# Side-chain changes in a nanobody designed against a cyanobacterial DUF1257 protein

The target is a DUF1257 domain-containing protein from Cyanophyceae.

Target sequence: MSHFNTFRSKLTDIAILQDSLRQLGFVVQTDAMVRGSNCQHVRADIVAVLEGGYDMGWSQNEDGSLDLITDLWGMARKHDMSQLLNAINQKYAVYQTLAAVQRPGLQNATVKLVTQS

Starting nanobody (VHH), numbered sequentially: QVKLEESGGGLVQAGGSLRLSCAASERTFNDYQVAWFRQAPGAEREFVAVIGSEGTTKYYADSVKGRFTISRDNAKVTVYLQMNNLKREDTAVYFCAVLKQEYVSRRPSNYEYWGQGTQVTVSS

Predicted structure:
């Protein structure tokens, strides 16, 4: 039996997430369905397409944070979700840093890594 | 290592159809996602379509969606690209490539093994 789970992530910028996924080579869809077991689907704002009929999705909350949406049970049988998320988070952190350097008024600022507790 | 052979290219009038094949001798091909890329002279290689190893995941570039269909026959160790309603801008060398990883990819640099390419030329 498949069940979709929602996890609050530390990611906050949907455009940076899209760029990160594309740079890693993912097929990325917007306003699309996340595939799960037994042909179940859940809508998300951004979908990264995996092998084997599963996807990872993210949807943005009112506070700007991004929730990860995926069929955790189906994913565990086919994918190393920790490794995938680590790669995405690493690329996101790089692109977030580059974006901060490019903003007006910040060209000479020290690059700051955002840490959450 | 997987050796890939494309076939089915040629000269066709605009509006016509071609079917490309990407075949391998090694049955391990069936464990790979397979993608078609194309390259016009002087251009970068661009993504056309991808099919997952199980045949259920399929994605297309916007420029070919609705006209091209990717499919696979694992018994024949072959992937097909059916190209309908061909246009002059579809003229390119078409390459198949394989990748074994957890997500489908449209990025050429992710792909592990490549065929030699087959020429498709669309005349008006």
């Amino acid at each position: 039996m498949s069940h979709f789970n929602t996890f609050r992530s530390k990611l906050t910028d949907i455009a940076i997430l899209q760029d990160s996924l594309r740079q890693l080579g993912f097929v990325v869809q917007t306003d699309a369905m996340v595939r799960g077991s037994n042909c179940q689907h859940v809508r998300a704002d951004i979908v990264a397409v995996l092998e084997g009929g599963y996807d990872m999705g993210w949807s943005q909350n009112e506070d700007g944070s991004l929730d990860l949406i995926t069929d955790l049970w189906g994913m565990a049988r086919k994918h190393d979700m920790s490794q995938l998320l680590n790669a995405i988070n690493q690329k996101y952190a790089v692109y977030q840093t580059l974006a901060a350097v490019q903003r007006p008024g910040l060209q000479n600022a020290t690059v700051k890594l955002v840490t959450q507790s | 290592q997987v050796k890939l052979e494309e076939s089915g290219g040629g000269l066709v009038q605009a509006g016509g159809s071609l079917r490309l094949s990407c075949a391998a001798s090694e049955r391990t091909f069936n464990d790979y996602q397979v993608a078609w890329f194309r390259q016009a002279p002087g251009a970068e290689r661009e993504f056309v379509a991808v099919i997952g190893s199980e045949g259920t995941t399929k994605y297309y570039a916007d420029s070919v969606k609705g006209r091209f269909t990717i499919s696979r026959d694992n018994a024949k160790v072959t992937v097909y690209l059916q190209m309908n309603n061909l246009k002059r801008e579809d003229t390119a060398v078409y390459f198949c490539a394989v990748l074994k990883q957890e997500y489908v990819s449209r990025r050429p640099s992710n792909y592990e093994y490549w065929g030699q390419g087959t020429q498709v030329t669309v005349s008006s």

All structures and effects on binding are computed, and none has been tested experimentally.

## 1. Glu102→Met, Arg106→Leu and Arg107→Met

The sequence containing Glu102→Met, Arg106→Leu and Arg107→Met in CDR3 is predicted to bind about as tightly as the starting design, which is retained. Met102 gives up hydrogen bonds to target His79 and Asp80 but packs against both, along with Gln83 and Leu84. Leu106 adds contact with target Val27, while Met107 loses the arginine's hold on target Gln23. New packing may offset the lost hydrogen bonds.

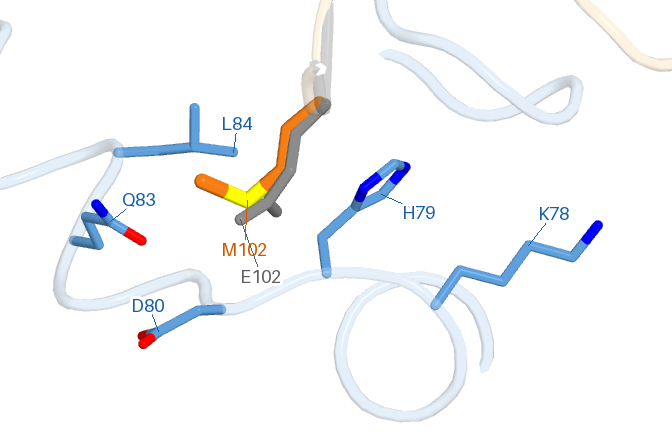
Glu102→Met near target His79, Asp80, Gln83 and Leu84, with the old side chain gray, the new one orange and target residues blue. The close-ups each come from a single predicted structure, whose polar contacts are dashed; the text follows the consensus of the predictions, so the two can differ.

## 2. Tyr103→Ala

Under Tyr103→Ala, predicted binding is far worse than for the starting design. This CDR3 tyrosine rests against target Phe26, Leu50 and Leu84 and hydrogen-bonds to the backbone of Leu24. With alanine, the nanobody cannot be placed reliably, probably because a methyl group leaves this hydrophobic site unfilled.

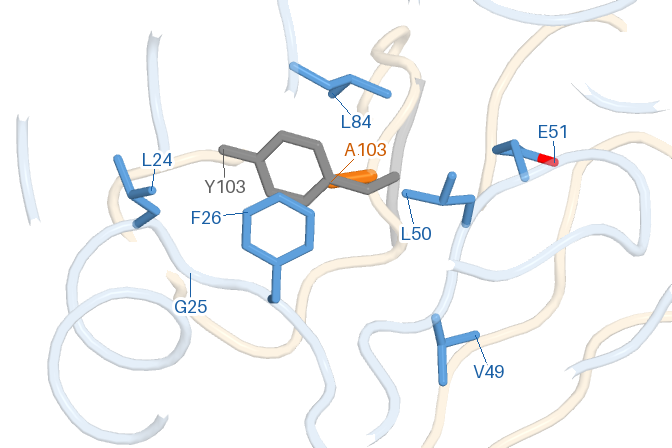
Tyr103→Ala with target Leu24, Phe26, Leu50 and Leu84.

## 3. Gln33→Phe and Asn110→Gly

In the variant with Gln33→Phe and Asn110→Gly, modeled recognition of the target is much poorer than at the start. Gln33 in CDR1 only grazes target Glu51, whereas Asn110 in CDR3 hydrogen-bonds to the backbone of target Leu24. No dependable complex emerges, and the added aromatic bulk, the missing amide or a looser loop could each be responsible.

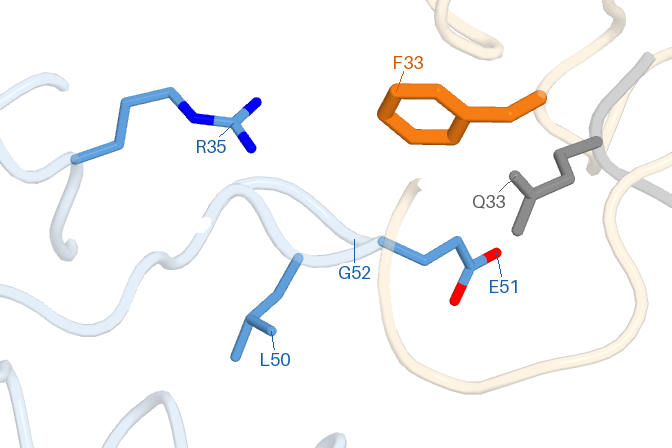
Gln33→Phe with target Arg35, Leu50, Glu51 and Gly52.

## 4. Thr57→Val

It would seem that Thr57→Val leaves predicted affinity lower than that of the starting design. Thr57 in CDR2 lies against target Arg35 and hydrogen-bonds to it, while valine makes only glancing contacts. Because the two side chains are similar in size, the missing hydroxyl is the likely cause.

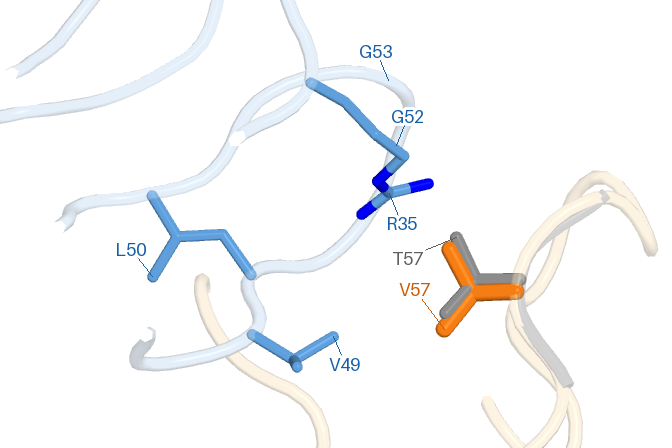
Thr57→Val with target Arg35, Val49, Leu50 and Gly52.

## 5. Tyr32→Ser and Gly52→Asn

According to the calculations, pairing Tyr32→Ser in CDR1 with Gly52→Asn in CDR2 appears to compromise binding severely relative to the start. Both original residues merely brush target Glu51, so their contacts do not explain why the variant lacks a well-defined binding mode. Altered loop shape is one possibility.

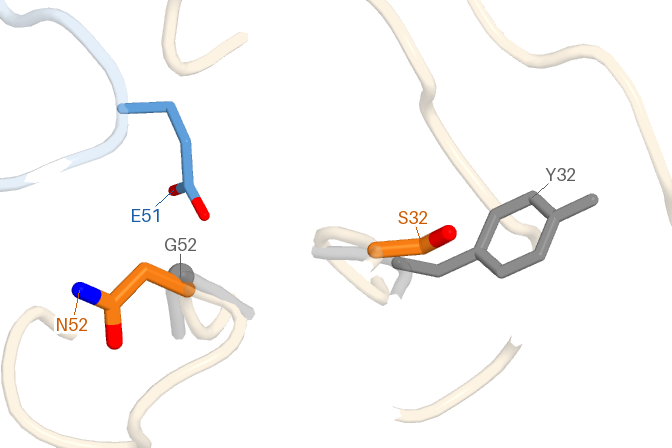
Nanobody Tyr32→Ser and Gly52→Asn with target Glu51.

## 6. Thr57→Asn, Tyr103→Ser and Arg107→Ile

The computed effect of Thr57→Asn, Tyr103→Ser and Arg107→Ile on binding is strongly negative, and the starting design stands. The replaced residues engage target Arg35, the Phe26 patch and Gln23, respectively, and the variant has no reliable placement. Design 2 suggests that losing the aromatic ring could suffice, although the changes are not separated here.

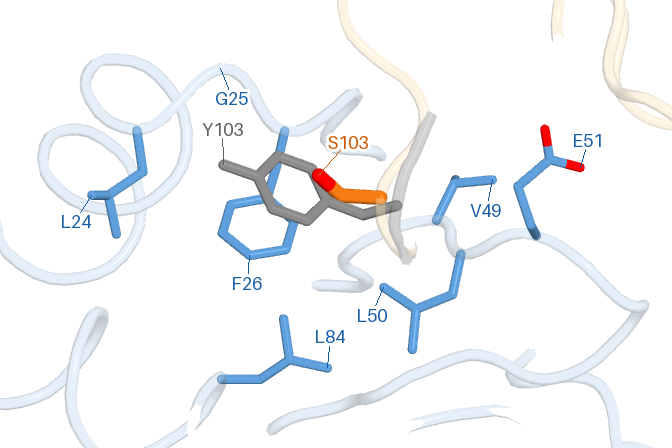
Tyr103→Ser with target Leu24, Phe26, Leu50 and Leu84.

## 7. Glu54→Asp and Glu102→Leu

The sequence containing Glu54→Asp and Glu102→Leu is expected to bind about as tightly as the start and is not carried forward. Asp54 forms a salt bridge with target Lys78, and nanobody Thr56 gains hydrogen bonds to target Arg35, Gly52 and Gly53. Leu102 preserves packing against target His79, Asp80 and Leu84 but cannot make side-chain hydrogen bonds. Nanobody Arg106 also loses its backbone bond to target Gly25, so gains and losses may cancel.

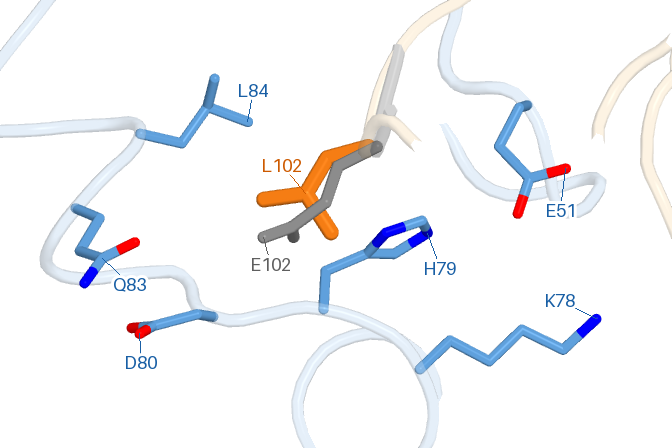
Glu102→Leu with target Glu51, His79, Asp80 and Leu84.

## 8. Val104→Leu

Under Val104→Leu, predicted binding is better, and this becomes the best design so far. The CDR3 valine contacts target Val27 and Val49 and pairs with the backbone of Val49. Leucine keeps these interactions, reaches target Glu51 and adds backbone pairing with Val27, although nanobody Glu102 stops packing against target Asp80. The longer aliphatic side chain may seat the loop better against the target's strands.

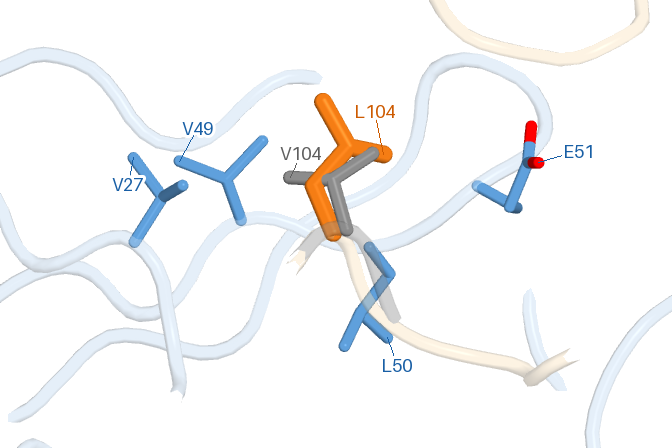
Val104→Leu with target Val27, Val49, Leu50 and Glu51.

## 9. Tyr32→His, Lys58→Pro and Glu102→Leu

In the variant adding Tyr32→His, Lys58→Pro and Glu102→Leu to design 8, modeled recognition is better, and all three changes are kept. His32 only skims target Glu51, and position 58 makes no persistent contact before or after. Leu102 retains the backbone bond to target Glu51 and trades hydrogen bonds with His79 and Asp80 for packing against Asp80.

Elsewhere, nanobody Tyr59 gains a hydrogen bond to target Arg35, while nanobody Thr57 loses its packing there. A salt bridge between nanobody Glu54 and target Lys78, present in design 8, also disappears. These mixed shifts do not identify the source of the gain.

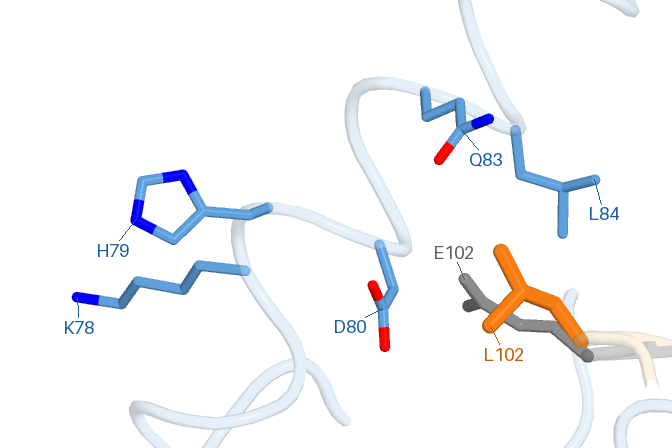
Glu102→Leu with target Lys78, His79, Asp80, Gln83 and Leu84.

## 10. Tyr59→Phe, Ser105→Pro and Arg107→Tyr

It would seem that Tyr59→Phe, Ser105→Pro and Arg107→Tyr leave computed affinity far below that of design 9. Phenylalanine lacks the hydroxyl that probably links Tyr59 to target Arg35. Proline cannot donate a hydrogen bond to target Gly25 as Ser105 does, and tyrosine may fit poorly where Arg107 meets target Gln23. Any of these could contribute, but the modeled complex is too uncertain to tell.

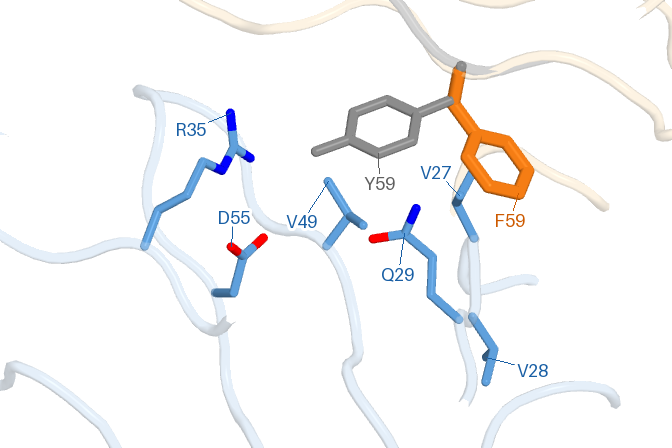
Tyr59→Phe, superimposed on the earlier design's pose, with target Val27, Gln29, Arg35 and Val49.

## 11. Gln101→Arg and Arg106→Gly

In the models, Gln101→Arg with Arg106→Gly appears to boost binding over design 9, giving the best design so far. Position 101 stays peripheral, with arginine lightly touching target Leu24 as well as Glu51. Gly106 gives up packing against target Val27 but keeps the backbone bond to Gly25. The contacts do not account for the gain, though glycine might ease the turn of the loop, or arginine might complement the charge of target Glu51.

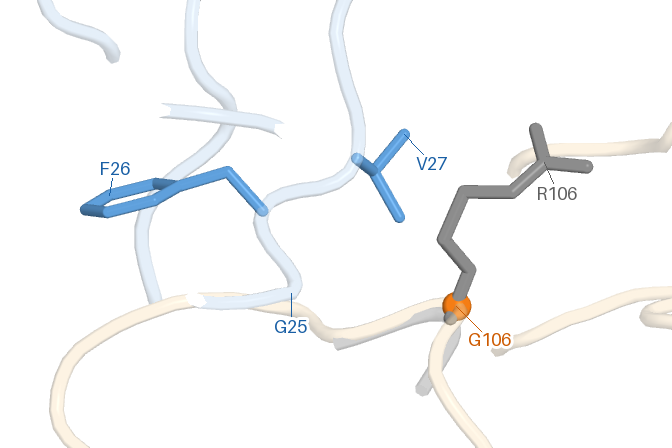
Arg106→Gly with target Gly25, Phe26 and Val27.

## 12. Arg107→Asn

The predicted effect of Arg107→Asn on binding is negative relative to design 11. Arginine lies along target Gln23 and Gly25 and hydrogen-bonds to the Gln23 backbone. Asparagine hardly reaches either residue, which suggests that polarity without sufficient length is not enough here.

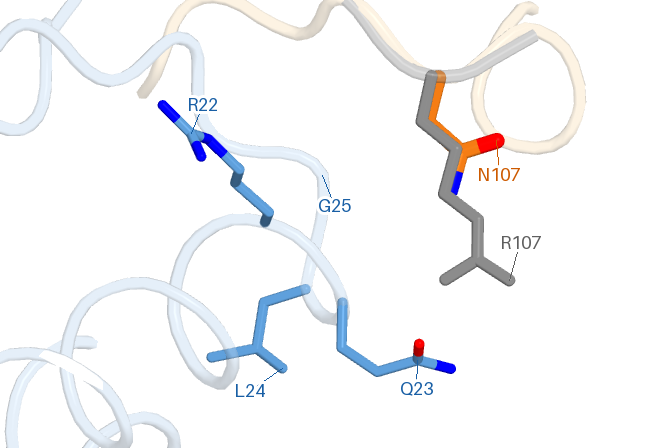
Arg107→Asn with target Arg22, Gln23, Leu24 and Gly25.

## 13. Gly52→His and Thr57→Glu

The sequence containing Gly52→His and Thr57→Glu in CDR2 is predicted to bind far more loosely than design 11. There, nanobody Gly52 and Thr57 have only marginal contact with target Glu51 and Arg35, respectively, and the variant yields no trustworthy complex. Together with design 5, this hints that nanobody position 52 has little room for a side chain, although neither design isolates it.

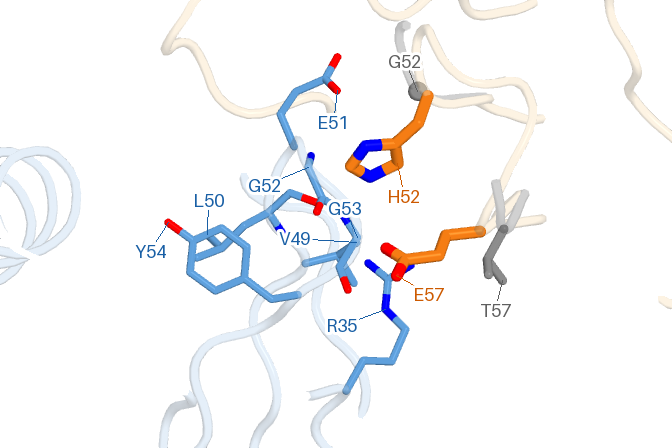
Nanobody Gly52→His and Thr57→Glu, overlaid on the earlier design's pose, with target Arg35 and Val49 through Tyr54.

## 14. Leu102→Glu, Gly106→His and Arg107→Val

Under Leu102→Glu, Gly106→His and Arg107→Val, computed binding is worse than for design 11. Glu102 recovers hydrogen bonds to target His79 and Asp80 but forfeits leucine's packing against Asp80, Gln83 and Leu84. His106 adds hydrogen bonds to the target backbone at Arg22 and Phe26. Val107 loses target Gln23, while target Leu24 loses its packing with nanobody Tyr103 and its bond to nanobody Asn110. These losses apparently outweigh the new polar contacts.

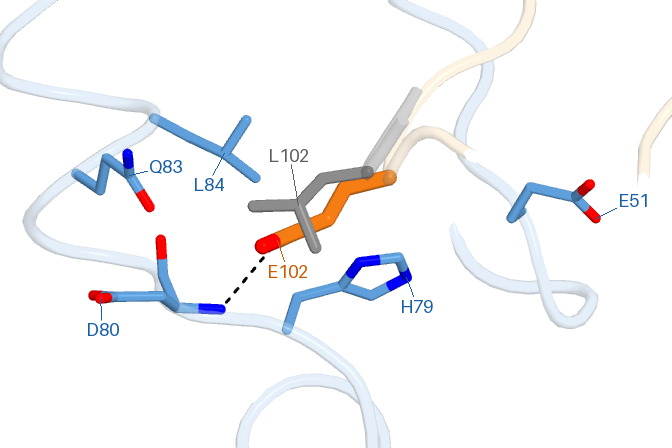
Leu102→Glu with target Glu51, His79, Asp80, Gln83 and Leu84.

## 15. Leu102→Asp, Leu104→Val and Arg107→Ser

In the variant with Leu102→Asp, Leu104→Val and Arg107→Ser, predicted recognition is much poorer than in design 11, and the binding mode is unresolved. Aspartate would put a short acidic side chain near target Asp80 and Leu84. Valine reverses the favorable change of design 8, and serine is probably too short to reach target Gln23. These costs may add up.

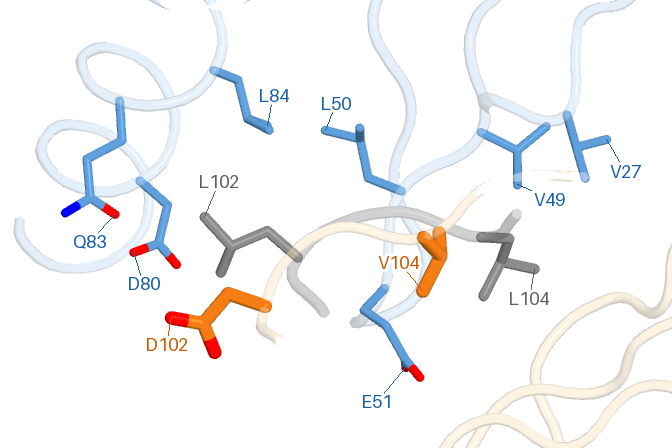
Leu102→Asp and Leu104→Val, superimposed on the earlier design's pose, with target Val27, Val49, Glu51, Asp80 and Leu84.

## 16. Ser53→Ala, Leu102→Gln and Leu104→Arg

It would seem that Ser53→Ala, Leu102→Gln and Leu104→Arg leave modeled affinity far below that of design 11. Alanine removes the CDR2 hydroxyl that bonds to target Glu51. Glutamine makes the contact with target Leu84 more polar, and arginine brings charge to the hydrophobic surface of target Val27 and Val49. Without a reliable complex, each explanation remains tentative.

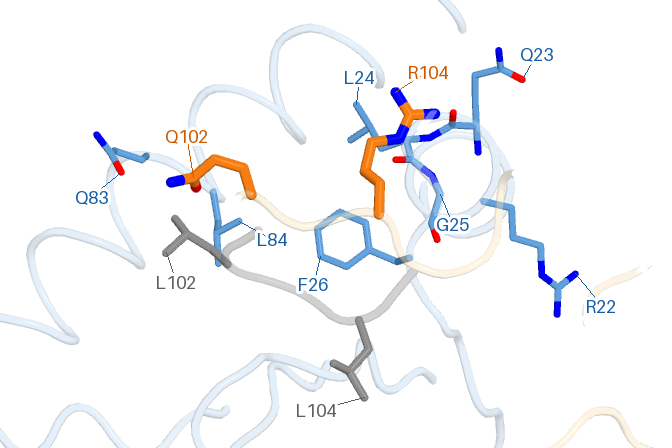
Leu102→Gln and Leu104→Arg, overlaid on the earlier design's pose, with target Arg22 through Phe26, Gln83 and Leu84.

## Final design and target preferences

Design 11 is the best overall, carrying Tyr32→His, Lys58→Pro, Gln101→Arg, Glu102→Leu, Val104→Leu and Arg106→Gly. It is predicted to bind far better than the starting nanobody, and its interface is modeled with confidence.

Final sequence: QVKLEESGGGLVQAGGSLRLSCAASERTFNDHQVAWFRQAPGAEREFVAVIGSEGTTPYYADSVKGRFTISRDNAKVTVYLQMNNLKREDTAVYFCAVLKRLYLSGRPSNYEYWGQGTQVTVSS

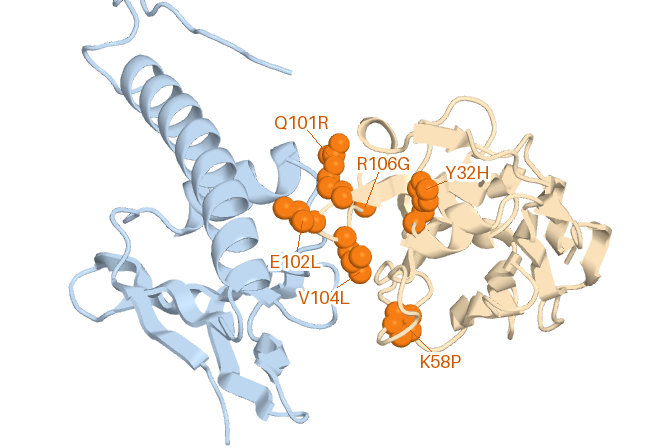
The whole final complex, with the target pale blue, the nanobody pale orange and side chains that differ from the start as orange spheres.

The predictions favor a CDR3 that combines hydrophobic packing with hydrogen bonds to the target backbone. Single changes support tyrosine at 103 against target Leu24, Phe26, Leu50 and Leu84, and leucine at 104 over target Val27 and Val49. They also support a long side chain such as arginine at 107 beside target Gln23 and, at least in the starting design, threonine's hydroxyl at 57.

Nanobody Ser53, Ser105 and Asn110 supply further hydrogen bonds, and Tyr59 covers target Val27, Gln29 and Val49, though none is tested alone. Nanobody positions 102 and 106 bond through their backbones and appear more tolerant, with leucine and glycine in the preferred combination.

The models disfavor small residues at nanobody position 103 and short ones at 107. On the weaker evidence of combined changes, they also argue against replacing the nanobody's Gly52, placing a charge at 104 or putting proline at 105.